# Exploring a minibinder for an SDR family oxidoreductase

The target is an SDR family NAD(P)-dependent oxidoreductase from Alphaproteobacteria.

Target sequence: MVATGILHDEHLRPEKSLRDLSSQNFETVFKVNTIVPALIAKYFLPLLSRNTGSVFAALSARVGSISDNQLGGWYAYRASKSALNMIIKSASIEVARKNPQAIVVGLHPGTVDSNLSKPFQHSVDANKLFTPEYAAQKMLLVLDCLTPSQTGKCFAWDGSEILP

Starting binder sequence: DDDDEPFAIVRDGDTVYLVFGDDDIDNIEENLSKLKKKIYPVKNPFVQALVKLLKKRKMRIYVINLSKDSYLESFKQ

A model of the two together, with the target as the first chain:
Amino acid sequence: MVATGILHDEHLRPEKSLRDLSSQNFETVFKVNTIVPALIAKYFLPLLSRNTGSVFAALSARVGSISDNQLGGWYAYRASKSALNMIIKSASIEVARKNPQAIVVGLHPGTVDSNLSKPFQHSVDANKLFTPEYAAQKMLLVLDCLTPSQTGKCFAWDGSEILP
Amino acid sequence: DDDDEPFAIVRDGDTVYLVFGDDDIDNIEENLSKLKKKIYPVKNPFVQALVKLLKKRKMRIYVINLSKDSYLESFKQ
């Protein structure tokens, strides 16, 4: 789950050490985890209604938090999600100038039991593995409770903030 | 592919967009300009759960797949 299903196929593996770094893996991971969400934001953010608390929520990851990083590794993955979080923050500042009710955030939905999250499930705290139904319910609750003052931030499935 | 989690969830009033894509950056901007309304089969269990919950809220739901020419479901209950 930490990694979106877009990057966990047989061709991409998280780096365990510096020796595993490759420029090609970095390029692929950044395309999907950083550039694509940024282009989606470019398209959708100007379209958000100005009279409601509209929400743009990019699926980010706790592994992108520098302050939360204890384990290391996963160089391209962590870096790409950290970069996404910066883009979210920058976009929130720009959007707020003309649409102060808009909410632009990152979300970490927890680890969901799906085909796309299976490579990471062995490293996940058992208390954080969710059914798809539970994860969807928790994510919608977070979205329901967001306010404009929380724009630019990243939140976990339980509503707690994930610090940069 | 169709099993992926969304890149983004966008809520705007009574409408929700669930946005997917692939790694073909060269075509992302073009694909965004070509968005079409079409029935999109939702295979990811997390997305299926989201759609079910959003339907209970009587939301209009668009599922957008940037790697394909198709997306869509607007649901009435």

Every structure and outcome here comes from computation, not from laboratory measurement.

## P6A and R57F

What do P6A, in a binder loop, and R57F, in its helix, do to the starting design? Predicted affinity decreases. A6 only grazes target L59, where proline packed, and F57 loses arginine's packing on target L140 and salt bridge to D144. Either loss could be responsible, and the start remains the running best.

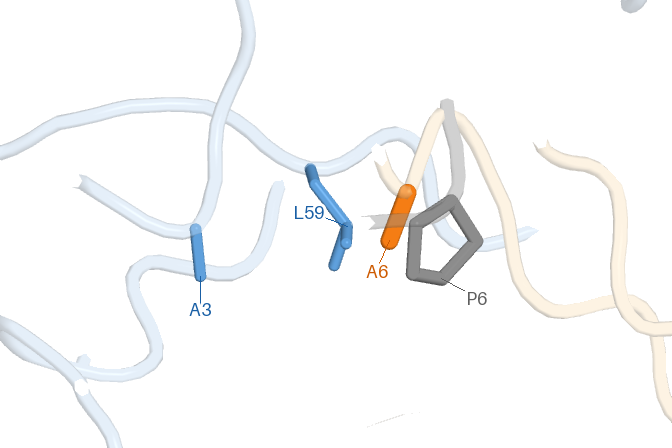
P6A beside target A3 and L59, with the old side chain gray, the new one orange and target residues blue. These views use one predicted model apiece and draw its polar contacts as dashes; a bond that most other predictions lack is treated as absent in the text.

## R11L and P45L

How does leucine fare in the first strand and the helix, with R11L and P45L? The pair is predicted to be neutral and is not kept. L11 retains the backbone hydrogen bond to target V55, while new packing on L143 may offset the lost polar bonds to L143 and D144. Binder L45 meets target P132, as proline did.

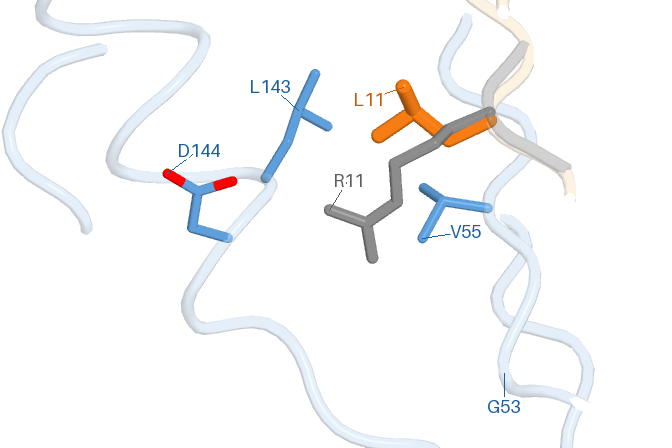
R11L among target G53, V55, L143 and D144.

## E5W and Y17V

What if E5W enlarges a loop residue while Y17V shrinks one in the second strand? Predicted affinity holds steady, and neither is retained. W5 lies against target A3, T4 and V112, where glutamate made only glancing contact with the target, and V17 still reaches target F44. Binder I25 loses some packing, so gains and losses may cancel.

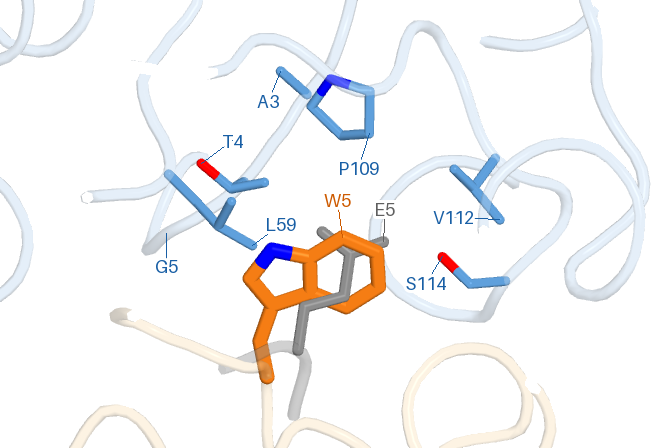
E5W with target residues including A3, T4 and V112.

## P6I and L53K

What follows from P6I in the loop and L53K in the helix? Predicted affinity increases, making this candidate the running best. Binder I6 maintains the contact with target L59. K53 keeps leucine's packing on target A136, Q137 and L140 and adds E133. Lysine's long hydrocarbon stem and positive tip plausibly suit a greasy patch with an acidic edge, though neither substitution is tested alone.

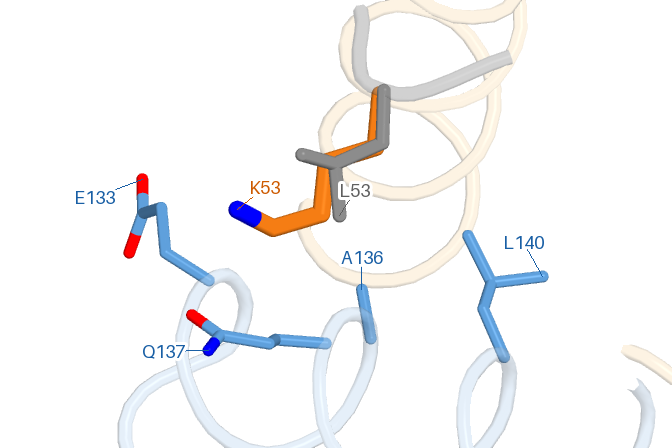
L53K beside target E133, A136, Q137 and L140.

## E5N and L66D

Do the loop substitutions E5N and L66D make a difference? Together they are predicted to be neutral, so the running best stands. N5 gives up packing on target G5 and a hydrogen bond to the target's I6 backbone, and D66 leaves target I40. Binder L32 now contacts I40, perhaps compensating.

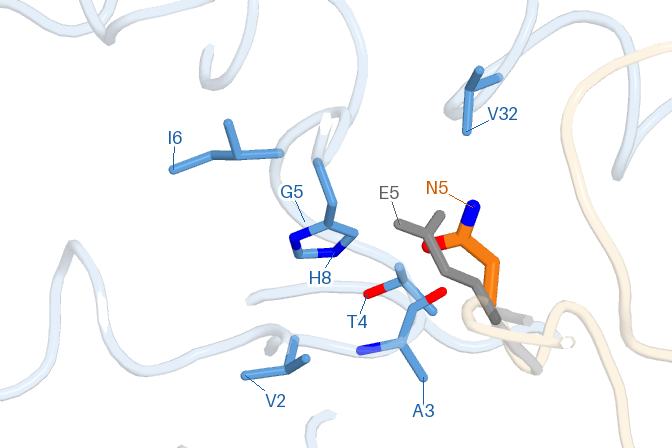
E5N near target V2, A3, G5, I6 and V32.

## F7S and Y17N

What happens when two strand aromatics turn small and polar, with F7S and Y17N? Predicted affinity decreases sharply, and the candidate is dropped. In the running best, F7 nestles against target V32, V36 and I40, and Y17 against target F44. The variant cannot be placed reliably, so its contacts are unknown, but stripping both rings from a hydrophobic surface is a likely cause.

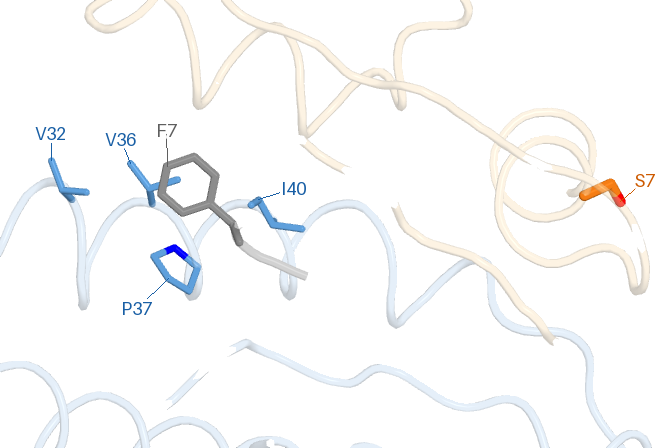
F7S, overlaid on the earlier design's pose, with target V32, V36, P37 and I40.

## I9A and L50F

How does moving bulk from strand to helix, through I9A and L50F, play out? It is predicted to be deleterious, and both are discarded. A9 preserves the backbone hydrogen bond to target A57 but loses packing on L143. F50 adds target M139 to leucine's contacts with A136 and L140. Alanine may leave a gap, or the rigid ring may fit poorly.

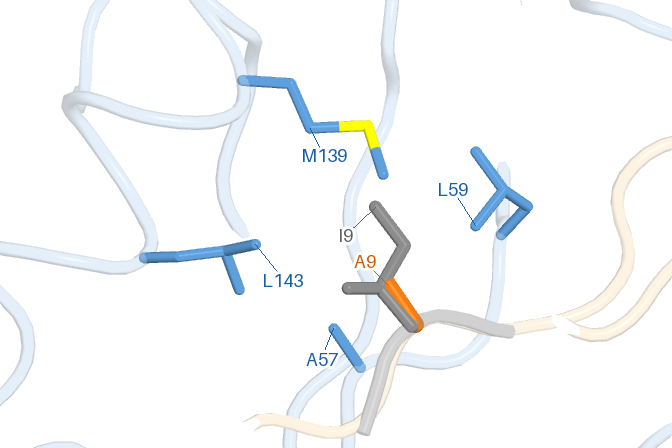
I9A among target A57, L59, M139 and L143.

## E5P and G21S

Where do the loop substitutions E5P and G21S lead? Predicted affinity increases, and both join the running best. Their own contacts do not explain why: P5 merely brushes target G5, losing glutamate's hydrogen bond, and position 21 has no lasting contact before or after. Elsewhere, binder D3, F7 and I9 gain target S114, P37 and M139, respectively. Less flexible loops might help seat the first strand.

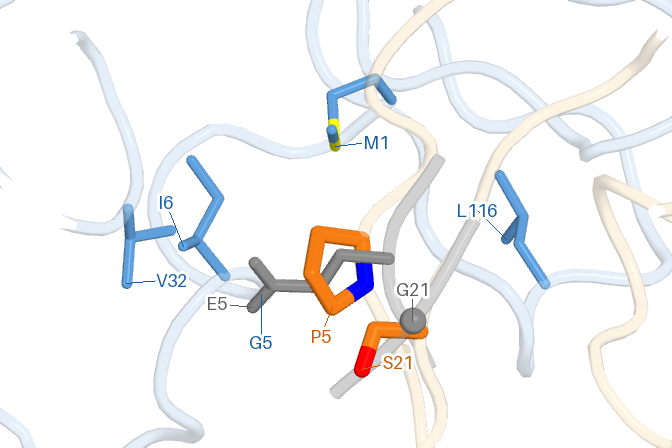
E5P and G21S with target M1, G5, I6, V32 and L116.

## I25F and L32V

What comes of resizing two loop hydrophobes with I25F and L32V? The candidate is predicted to be deleterious and is set aside. F25 shifts onto target V32, abandoning V36 and the backbone hydrogen bond to K31. Binder V32 holds target L39 but loses Y43, and binder E29 loses its salt bridge to target K42. Shape seems to matter here as well as hydrophobicity.

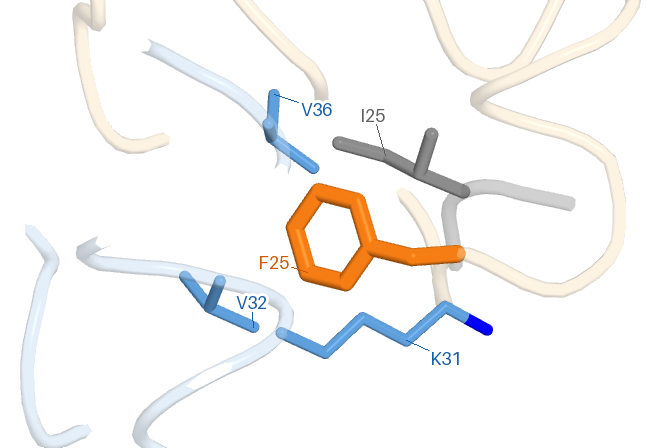
I25F beside target K31, V32 and V36.

## E30L and S33A

And if E30L and S33A make that loop less polar? The pair is predicted to be beneficial and is carried forward. Neither original residue held a steady contact. Now L30 settles against target I40 and Y43, while A33 just skims Y43. Leucine covering hydrophobic surface is the likelier explanation, though this candidate cannot separate the two.

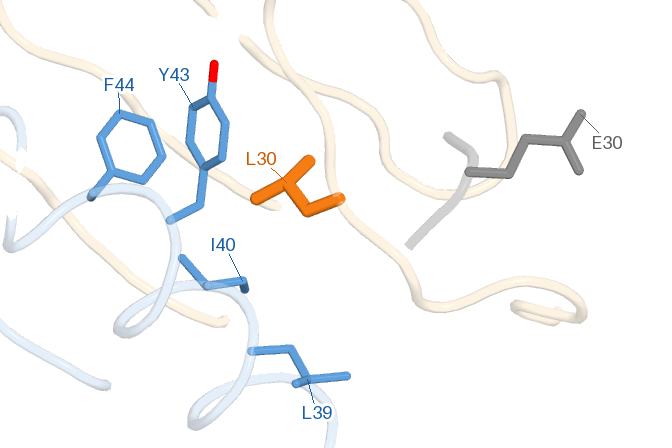
E30L by target L39, I40, Y43 and F44, with the old binder overlaid on the new pose.

## K37Y and D69Y

What is the effect of tyrosines in a loop and the fourth strand, K37Y and D69Y? Predicted affinity decreases, so both are left behind. Neither position engages the target consistently before or after, and the contacts offer no explanation.

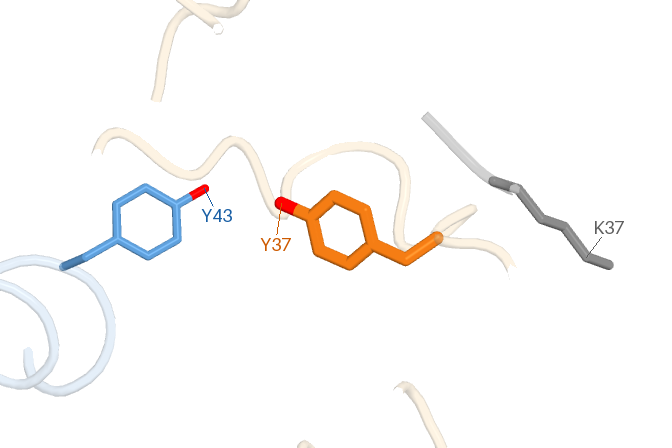
K37Y and target Y43, with the old binder overlaid on the new pose.

## Y17N and P45W

How does Y17N fare when paired with P45W in the helix? The combination is predicted to be deleterious and is not adopted. N17 still touches target F44, and W45 keeps proline's partners, target S114 and P132. However, binder I9, F46 and K53 each lose some packing. Asparagine may be a poor neighbor for F44, or tryptophan may nudge the helix.

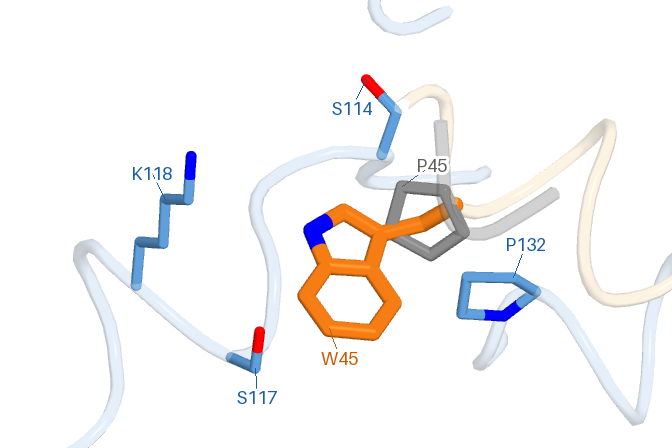
P45W near target S114, S117, K118 and P132.

## I6L and L30K

What should we expect from I6L and L30K, both in loops? There is a large decrease in predicted affinity, and the running best stays. L6 rests on target L59 as isoleucine did, but K30 loses leucine's hold on target I40 and Y43. That suggests a charge is unwelcome there, although the altered branching at position 6 may also contribute.

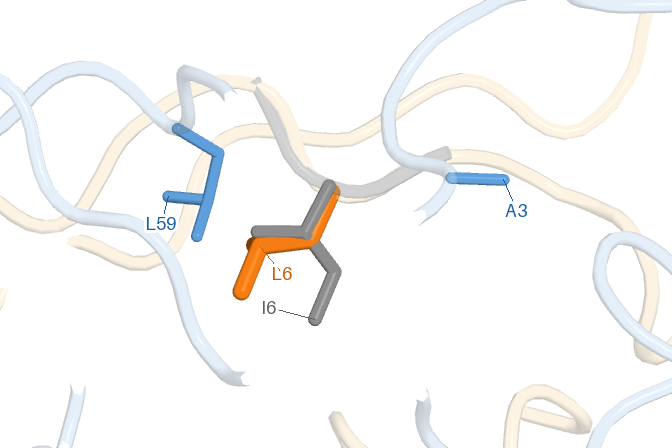
I6L beside target A3 and L59.

## V10I and D26K

Does anything shift with V10I in the first strand and the loop charge reversal D26K? Predicted affinity is essentially unchanged, and neither is kept. I10 sits against target F44 and F56 just as valine did. D26 only grazed target K31, so K26 probably sacrifices little by making no stable contact.

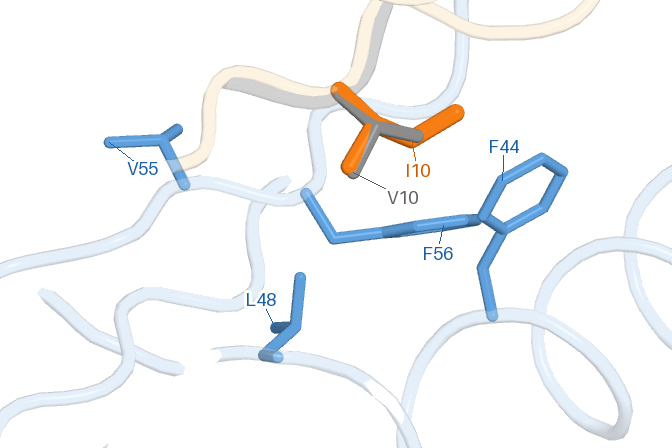
V10I among target F44, L48, V55 and F56.

## D3Y and L30K

What if L30K comes with D3Y, near the binder's N-terminus? Predicted affinity decreases, and the candidate is rejected. Y3 loses aspartate's faint touch on target S114, and K30 again lets go of target I40 and Y43. The repetition implicates L30K without isolating it, and the smaller drop suggests that the accompanying substitution matters too.

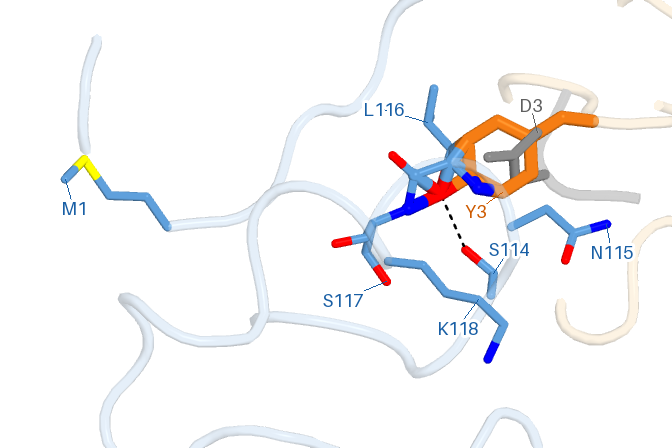
D3Y with target M1 and the stretch from S114 to K118.

## D2S and K37F

How does the binder respond to removing two loop charges, with D2S and K37F? The change is predicted to be deleterious and goes no further. S2 loses only fleeting contact with target S114 and N115, and position 37 remains unengaged, so contacts explain little. Both candidates that replace K37 with an aromatic fare worse, but both also remove an aspartate.

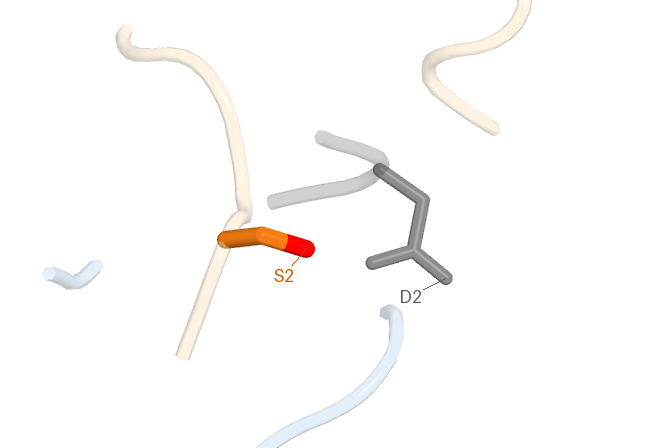
D2S, with the old binder overlaid on the new pose and no target residue close enough to draw.

## F46V and R57D

What do the helix substitutions F46V and R57D bring? They are predicted to be neutral and are not retained. V46 keeps target V112 and P132 but loses P109, A135, A136 and M139. D57 loses target L140 and the salt bridge to D144. The contacts do not explain this tolerance, a reminder that a well-connected residue need not be indispensable.

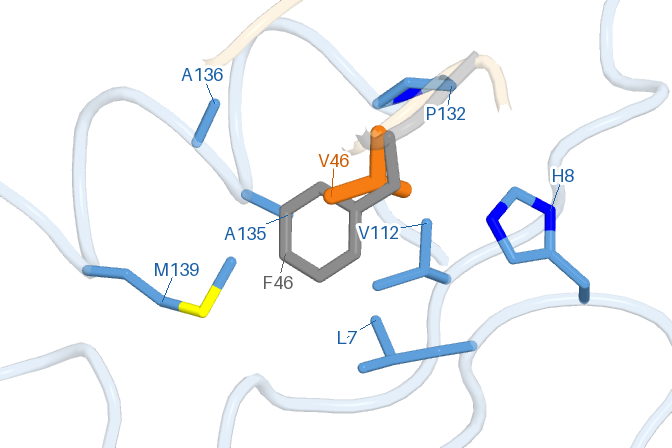
F46V with target residues including V112, P132, A135, A136 and M139.

## G13H and I25Y

What about rings in two loops, through G13H and I25Y? Predicted affinity decreases, leaving the running best in place. H13 leans on target T52, which glycine scarcely reached. Y25, like F25 earlier, moves to target V32 and loses V36 and the backbone hydrogen bond to K31. Aromatics seem ill-suited to position 25, though neither is tested alone.

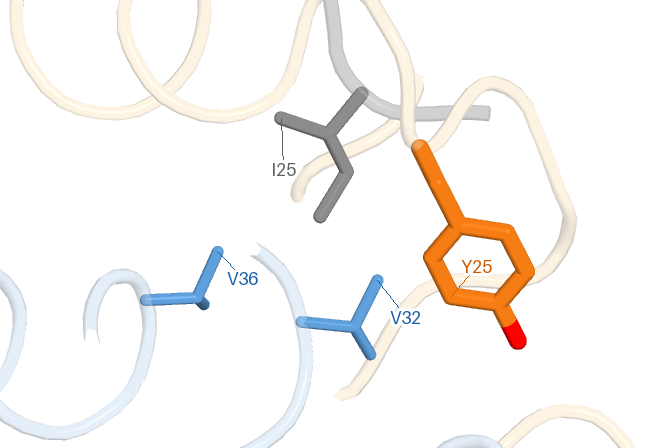
I25Y beside target V32 and V36.

## The overall best design

The best design carries E5P, P6I, G21S, E30L, S33A and L53K. Its predicted affinity is far higher than that of the start, and its interface is modelled with confidence.

Final binder sequence: DDDDPIFAIVRDGDTVYLVFSDDDIDNIELNLAKLKKKIYPVKNPFVQALVKKLKKRKMRIYVINLSKDSYLESFKQ

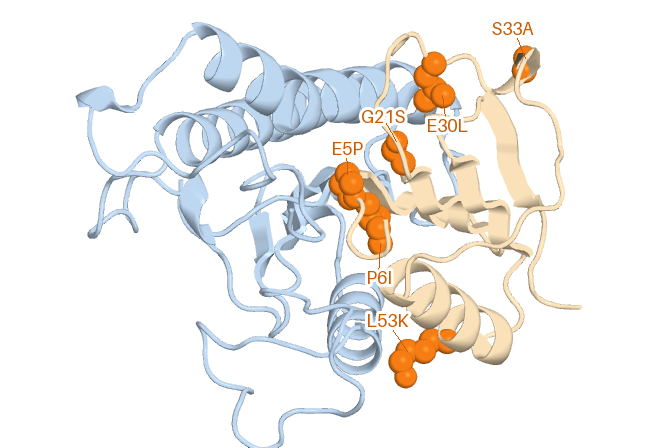
The final complex, target pale blue and binder pale orange, with side chains that differ from the start as orange spheres.

## What this target wants from a binder

The predictions favor a paired strand flanked by hydrophobic packing. Binder F7, I9 and R11 form backbone hydrogen bonds with target L59, A57 and V55, respectively. Around them, the favored design has an aromatic at 7, branched aliphatics at 6, 9 and 10, and tyrosine at 17, where valine also appears tolerated.

Along the target helix spanning K31 to F44, the predictions prefer aliphatic binder residues: isoleucine at 25 and leucines at 30 and 32. In the binder's helix, they favor leucine at 50 against target A136 and L140, and lysine at 53 reaching toward target E133. Binder positions 46 and 57 look more forgiving than their contacts suggest.

Because substitutions come in pairs, the cautions are inferences. The predictions disfavor small side chains at binder positions 7 and 9, asparagine at 17, aromatics at 25 and possibly 37, and a charged residue at 30.